# Editing an antibody against an actinomycete carrier domain

The target is a carrier domain-containing protein from Actinomycetes: MTEASWPERFEAVLRSLIPLLPADEPLAPDLKLQQAGLDSLATVNLLIELEDTFDITFPDEMLKASTVSTPAALWATLDGLIALSGDRSGRG

The starting antibody Fv, with heavy (HC) and light (LC) chains each numbered sequentially, is: VH: EVQLVESGGGLVQPGGSLRLSCAASGFDIEYSFMHWVRQAPGKGLEWVASIIPVPGLTSYADSVKGRFTISADTSKNTAYLQMNSLRAEDTAVYYCARAEIYYDGDDYGRRFYWGQGTLVTVSS VL: DIQMTQSPSSLSASVGDRVTITCRASQSIGNYLAWYQQKPGKAPKLLIYSASSLQSGVPSRFSGSRSGTDFTLTISSLQPEDFATYYCQQSKKIPLTFGQGTKVEIK

In silico complex, binder last:
Amino acid sequence: MTEASWPERFEAVLRSLIPLLPADEPLAPDLKLQQAGLDSLATVNLLIELEDTFDITFPDEMLKASTVSTPAALWATLDGLIALSGDRSGRG
Amino acid sequence: EVQLVESGGGLVQPGGSLRLSCAASGFDIEYSFMHWVRQAPGKGLEWVASIIPVPGLTSYADSVKGRFTISADTSKNTAYLQMNSLRAEDTAVYYCARAEIYYDGDDYGRRFYWGQGTLVTVSS
Amino acid sequence: DIQMTQSPSSLSASVGDRVTITCRASQSIGNYLAWYQQKPGKAPKLLIYSASSLQSGVPSRFSGSRSGTDFTLTISSLQPEDFATYYCQQSKKIPLTFGQGTKVEIK
């Protein structure tokens, strides 16, 4: 419980899209998600599910391989989008 | 131990430029939410700008948009604030701050660590 | 943007007094509120995060509480080192916003 780098609901969504990762294996921040089984279809589903779970929208410029390369990279992007959600006309 | 050390403050004339640095140690800034917050003499705290170096997400206060640029060099573990077209009202102590995530089950929040500040004086 | 309205702007108190400072958010911020102490020439020092969680190394005479969008910092028995300016800060959304501050003075 004390080692978490992200909320449990982020981890639950991510694990649901990489079922080959054992349930008792920690989700490492630097895990290469494609090597762990995150294919193109699972990536689309992951992003849709995160948008719904956190009530955000990924901008088109963030729909790239580096955004979903590792759990740390994905969470950092998501944390930023969560903080910026709302009326952001001309803000970023 | 987490440390943030600001530098680059000084006296500058209106219309001038300064570049502030925030050297970080004890953590990697690559995926950290980094902030600049300023405090004019005798006044309260005002957020200025924020960056997550990867993916390069930035945001600025309306009062500094178009004049200030926040950036980071992850190889040097350092964030920067480039301040152009400085005005007298930009006079302040500038603090660098890092948001640390704290976790509460399904939810999370941010806890801030601050540097010591660097003084910027914009005066004729 | 989320506005933080802090009161009072200043207060006078004696050592040993119970001091209460309030902060109200213009919209729901859950527990995403911090309290800081600041002394002249120093950076803000974190006292309370998550509305009521005491930061490590902060004396137990400091406490925080929440009722809806109203937040309270309490110093149960004021000490000489507690004369300072106190700020609340919401950490839910960018732009980060702070209360206007409360200066706690002797007497």

All structures and binding outcomes here are computed predictions, not measurements.

## CDR-H3 and the light-chain edge

Trial 1. HC Ile101 in CDR-H3 rests on target Asp79, and LC Lys92 in CDR-L3 grazes target Ala83. Could HC Ile101Phe with LC Lys92Arg tighten the hold?

Prediction: No, the hold is far looser. No reliable bound arrangement emerges, and neither edit can be singled out.

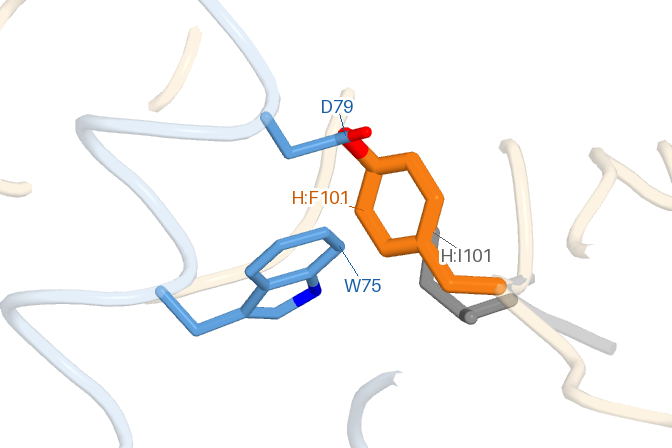
HC Ile101Phe near target Trp75 and Asp79, with old side chains gray, new ones orange and target residues blue. These views use one predicted model apiece and draw its polar contacts as dashes; some don't hold up in repeat predictions, and the text doesn't count them.

Trial 2. HC Ile101Phe now comes with HC Tyr102Leu, replacing a tyrosine without lasting target contact. Is this variant at least as good as the start?

Prediction: Yes, it surpasses it and becomes the current lead. Phe101 lies against target Ser5, Trp6, Pro7 and Trp75, while Leu102 reaches target Glu3. HC Tyr103 gains a backbone hydrogen bond to target Ala4, and HC Gly105 loses one to target Glu8. Tryptophans and proline plausibly suit an aromatic partner, though the edits share the credit.

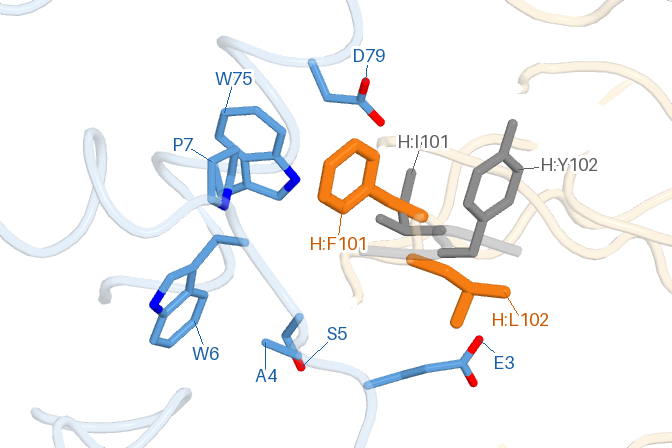
HC Ile101Phe and Tyr102Leu beside target Glu3, Trp6, Pro7 and Trp75.

Trial 3. HC Ser59 in CDR-H2 brushes target Leu84. LC Ile94 in CDR-L3 packs against that leucine and shares a backbone hydrogen bond with target Ala83. Would HC Ser59Phe with LC Ile94Met bind less well than the current lead?

Prediction: Yes, much less well. The complex cannot be placed with confidence. Crowding around target Leu84 is one possible cause.

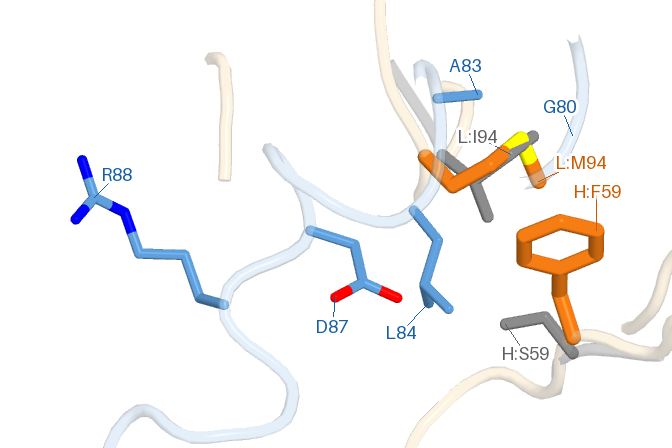
HC Ser59Phe and LC Ile94Met around target Ala83 and Leu84.

Trial 4. HC Phe33 in CDR-H1 covers target Gly80 and Ala83. How does affinity respond to HC Phe33Leu with LC Lys92Arg, also beside target Ala83?

Prediction: It falls sharply, leaving no dependable pose. Arg92 appears in this setback and in trial 1, making it a suspect, though it is not tested alone.

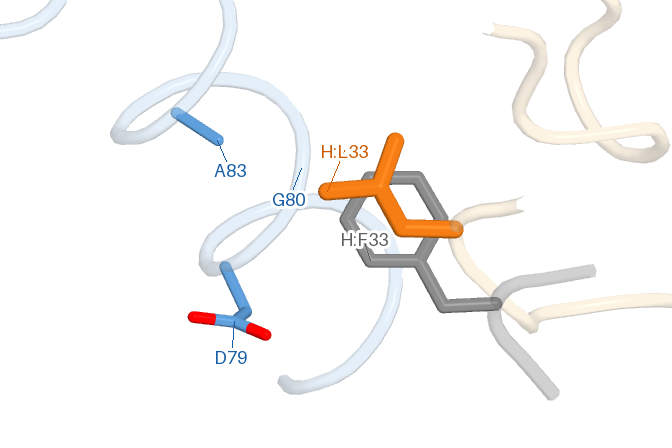
HC Phe33Leu near target Gly80 and Ala83.

Trial 5. In CDR-H3, HC Tyr108 touches target Pro7 and hydrogen-bonds to target Arg9, while HC Arg111 skims target Glu3. Could HC Tyr108Trp with HC Arg111Tyr give a firmer grip?

Prediction: No, a far weaker one, with no clear binding position. The larger ring may not fit, or the lost positive charge may matter.

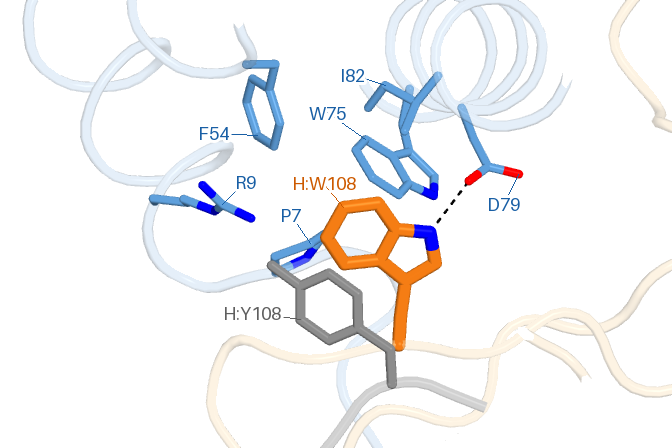
HC Tyr108Trp near target Pro7, Arg9 and Trp75.

Trial 6. HC Tyr108Ser alone removes the ring that meets target Pro7 and Arg9. Does it at least equal the current lead?

Prediction: Yes, it far surpasses it and is carried forward. Ser108 makes no lasting target contact, so new contacts do not explain the gain. A bulky ring may hinder the loop's fit, which would also agree with the tryptophan result.

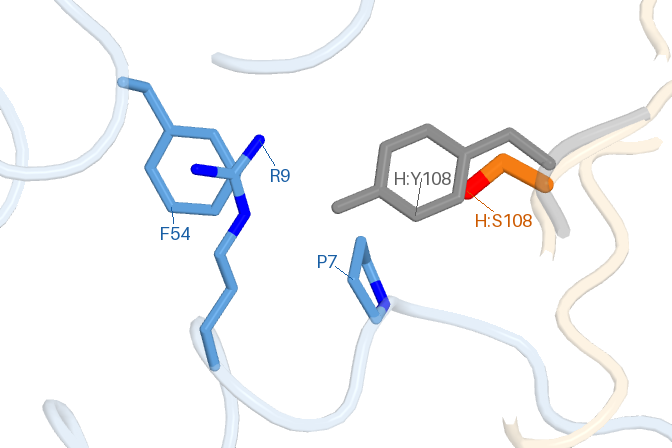
HC Tyr108Ser near target Pro7 and Arg9.

Trial 7. HC Arg110 in CDR-H3 forms a salt bridge with target Asp79, while LC Gly30 in CDR-L1 has no steady partner. Would HC Arg110Tyr with LC Gly30Asp weaken binding?

Prediction: Yes, it binds less well. Tyr110 touches and hydrogen-bonds to target Asp79, Asp30 finds no partner, and CDR-L3 loses packing on target Ala83 and Arg88. A neutral hydrogen bond probably replaces the charge pair poorly, although Asp30 may contribute.

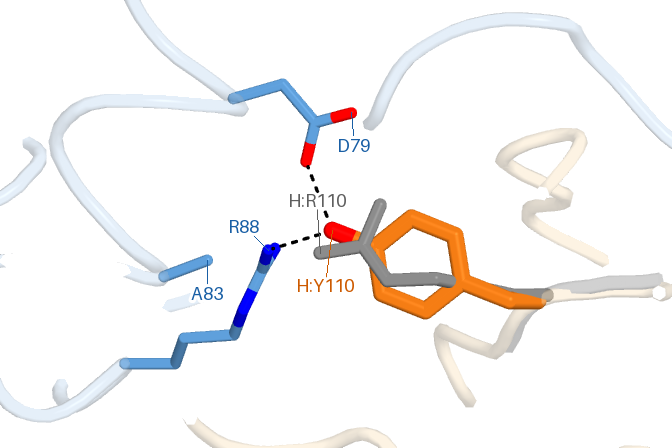
HC Arg110Tyr beside target Asp79 and Ala83.

## CDR-H1 and the neighbouring loops

Trial 8. HC Tyr31 in CDR-H1 leans on target Ala73, in a helix. Describe the change in affinity from HC Tyr31Thr.

Prediction: Affinity falls. Thr31 touches both target Ala72 and Ala73, but CDR-H2 shifts: HC Ile52, Pro55 and Leu57 lose target Ala76, Thr77 and Met62, respectively. Those losses may outweigh new contacts, including one between HC Ile52 and target Gly80.

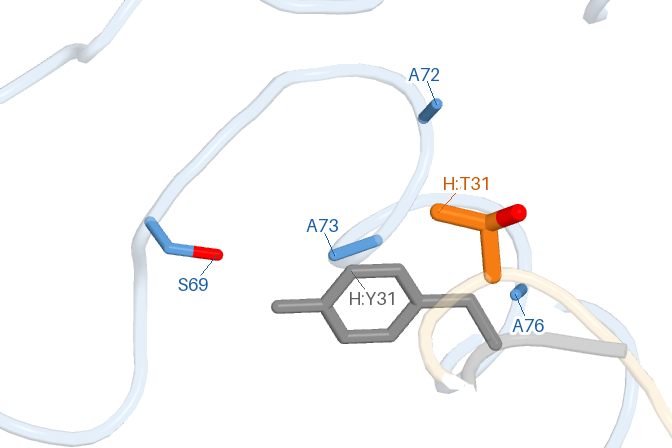
HC Tyr31Thr beside target Ala72, Ala73 and Ala76.

Trial 9. HC Tyr31Thr is joined by HC Asp104Tyr, at a CDR-H3 residue that grazes target Thr2. Could the pair tighten the hold?

Prediction: No, it loosens greatly. Tyr104 spreads over target Met1, Thr2 and Glu3, and the same CDR-H2 contacts disappear. The steeper drop suggests that Tyr104 adds a cost, perhaps because a probably flexible chain end offers poor support.

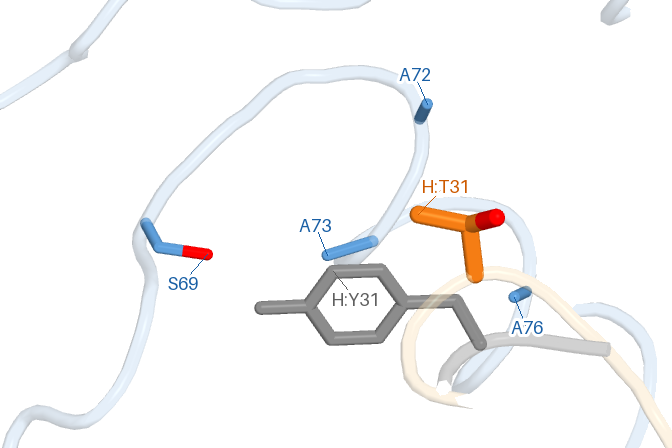
HC Tyr31Thr near target Ser69, Ala72 and Ala73.

Trial 10. HC Pro55 in CDR-H2 sits against target Met62 and Thr77. Does HC Pro55Ala with HC Tyr31Thr do at least as well as the current lead?

Prediction: Yes, it does better, and both edits are kept. Ala55 retains both partners, Thr31 touches target Ala72 and Ala73, and HC Val54 gains packing on target Ser66 and Ala73. Since Thr31 alone is unfavorable, Ala55 makes the difference in this pairing, perhaps by letting the loop settle without proline's rigid ring.

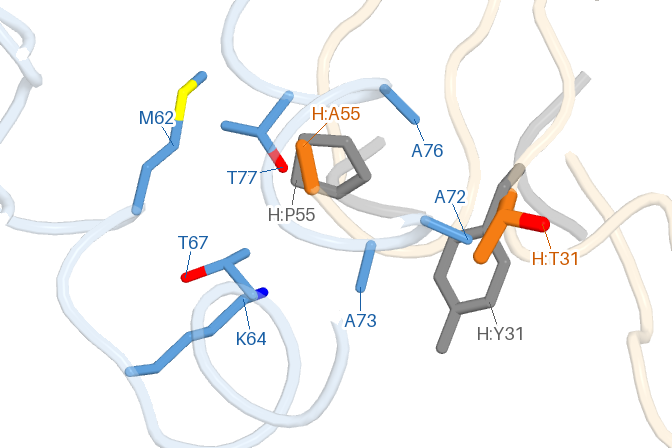
HC Pro55Ala and Tyr31Thr near target Met62, Ala72, Ala73 and Thr77.

## Around the target's C-terminal region

Trial 11. LC Lys93 in CDR-L3 touches target Ala83 and hydrogen-bonds to target Ser85 and the backbones of target Ile82 and Ser85. Would LC Lys93Val bind less well?

Prediction: No, about as well, and the current lead stays. Val93 trades those contacts for packing on target Gly86. The hydrogen bonds may be worth little because water can replace them.

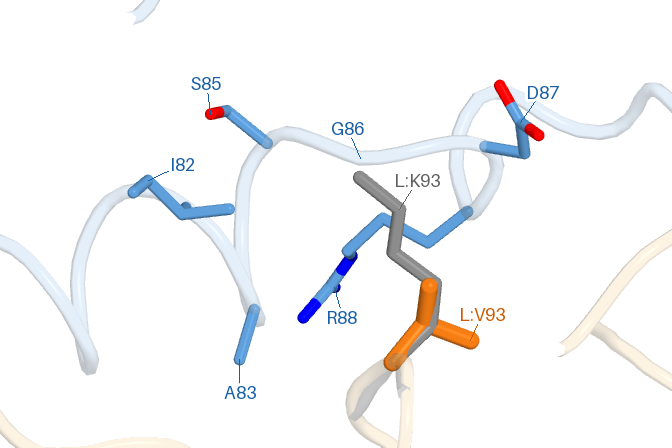
LC Lys93Val near target Ile82, Ser85 and Gly86.

Trial 12. HC Thr58 in CDR-H2 lightly meets the target's tail at Gly90, Arg91 and Gly92. What does HC Thr58Lys do to affinity?

Prediction: Affinity holds steady, and the edit is not kept. Lys58 has no persistent partner, suggesting that the original contact contributes little.

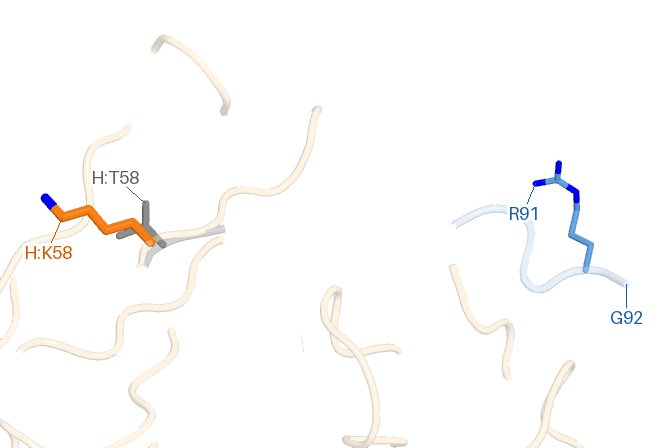
HC Thr58Lys near target Arg91 and Gly92.

Trial 13. HC Ala55 lies on target Met62 and Thr77, with HC Thr58 by the tail. Could HC Ala55Glu with HC Thr58Glu strengthen the hold?

Prediction: No, it is far looser. Glu55 keeps its packing and adds a hydrogen bond to target Thr67 and a salt bridge to target Arg91, while Glu58 has no steady contact. Partly burying a charge may cost more than these bonds repay, but the edits are not separated.

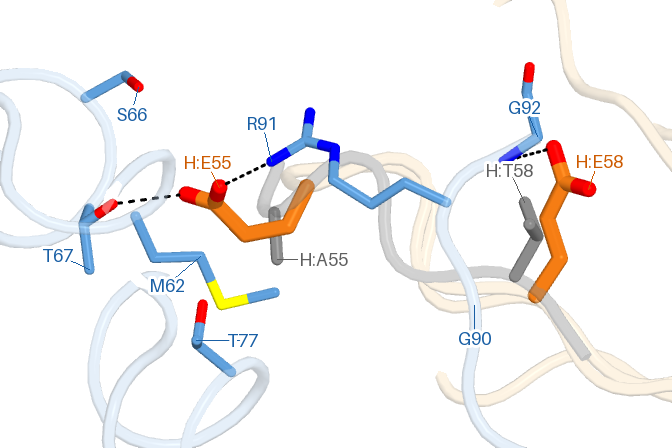
HC Ala55Glu and Thr58Glu near target Met62, Thr67, Thr77 and Arg91.

## The helical face

Trial 14. HC Phe33Pro removes the aromatic ring over target Gly80 and Ala83. Is the variant at least as good as the current lead?

Prediction: Yes, it matches it, without replacing it. Pro33 makes no lasting contact, HC Ala55 gains a backbone hydrogen bond to target Lys64, and HC Leu57 loses target Met62. The ring seems dispensable here, adding to the suspicion of LC Arg92 in trial 4.

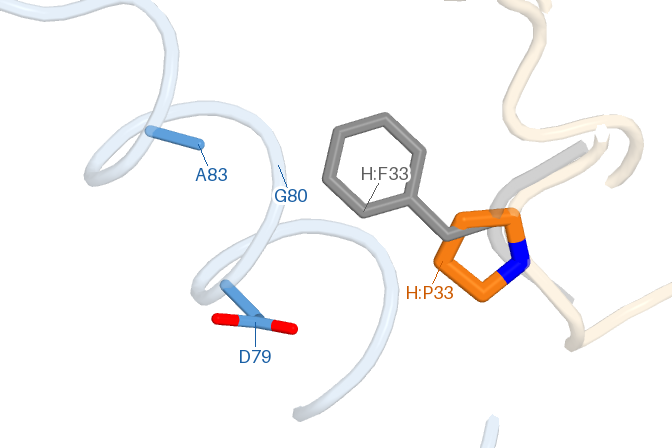
HC Phe33Pro near target Gly80 and Ala83.

Trial 15. HC Thr31 contacts target Ala72 and Ala73, and HC Gly105 in CDR-H3 brushes target Glu8. Would HC Thr31Gly with HC Gly105Ala bind less well?

Prediction: Yes, less well. Gly31 only skims target Ala76, Ala105 has no steady contact, and HC Asp106 approaches target Glu8. Lost packing and repulsion between these acids could both contribute.

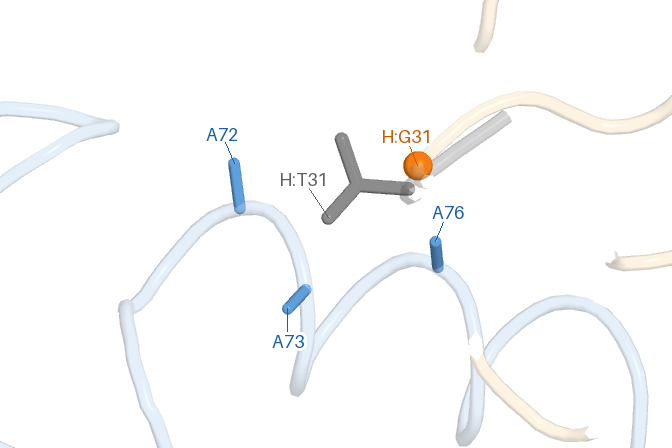
HC Thr31Gly beside target Ala72, Ala73 and Ala76.

Trial 16. HC Ala55Thr enlarges the side chain against target Met62 and Thr77. How does affinity change?

Prediction: It drops sharply. Thr55 touches target Pro59 instead, and despite gains elsewhere, HC Thr31, Ile52 and Val54 lose target Ala73, Ala76 and Ser66, respectively. The site probably has little room for a branched side chain.

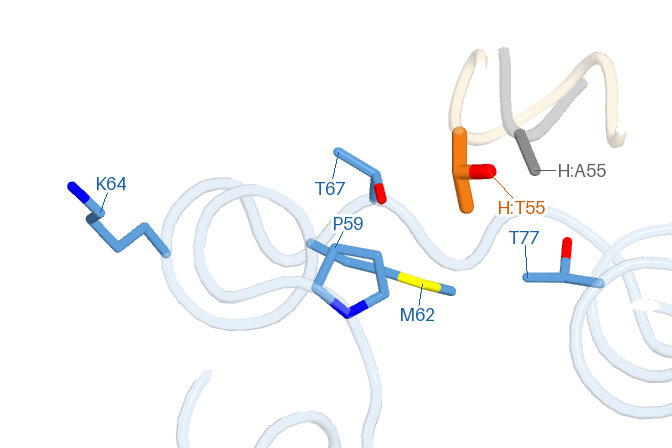
HC Ala55Thr near target Pro59, Met62 and Thr77.

## What the target wants

The best design, from trial 10, is predicted to bind far better than the start. It carries HC Tyr31Thr, Pro55Ala, Ile101Phe, Tyr102Leu and Tyr108Ser.

Its sequence is: VH: EVQLVESGGGLVQPGGSLRLSCAASGFDIETSFMHWVRQAPGKGLEWVASIIPVAGLTSYADSVKGRFTISADTSKNTAYLQMNSLRAEDTAVYYCARAEFLYDGDDSGRRFYWGQGTLVTVSS VL: DIQMTQSPSSLSASVGDRVTITCRASQSIGNYLAWYQQKPGKAPKLLIYSASSLQSGVPSRFSGSRSGTDFTLTISSLQPEDFATYYCQQSKKIPLTFGQGTKVEIK

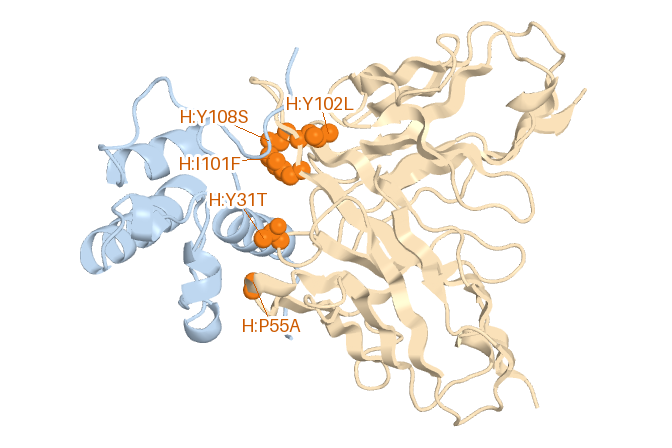
The final complex, with the target pale blue, the binder pale orange and changed side chains as orange spheres.

In CDR-H3, the predictions favor aromatic Phe101 by target Trp6, Pro7 and Trp75, introduced together with Leu102, plus a small serine at 108 and positive Arg110 facing target Asp79. Along the helical face, they favor small Ala55 against target Met62 and Thr77, with Thr31 acceptable in its company. HC Tyr103, Ile52, Val54 and Leu57 supply further packing, as does LC Ile94 on target Leu84.

HC positions 33 and 58 and LC position 93 tolerate some change. The predictions argue against threonine at HC 55 and large rings at HC 104 or 108. Less certainly, since the evidence comes from paired edits, they disfavor glutamate at HC 55, arginine at LC 92 and added bulk around target Leu84.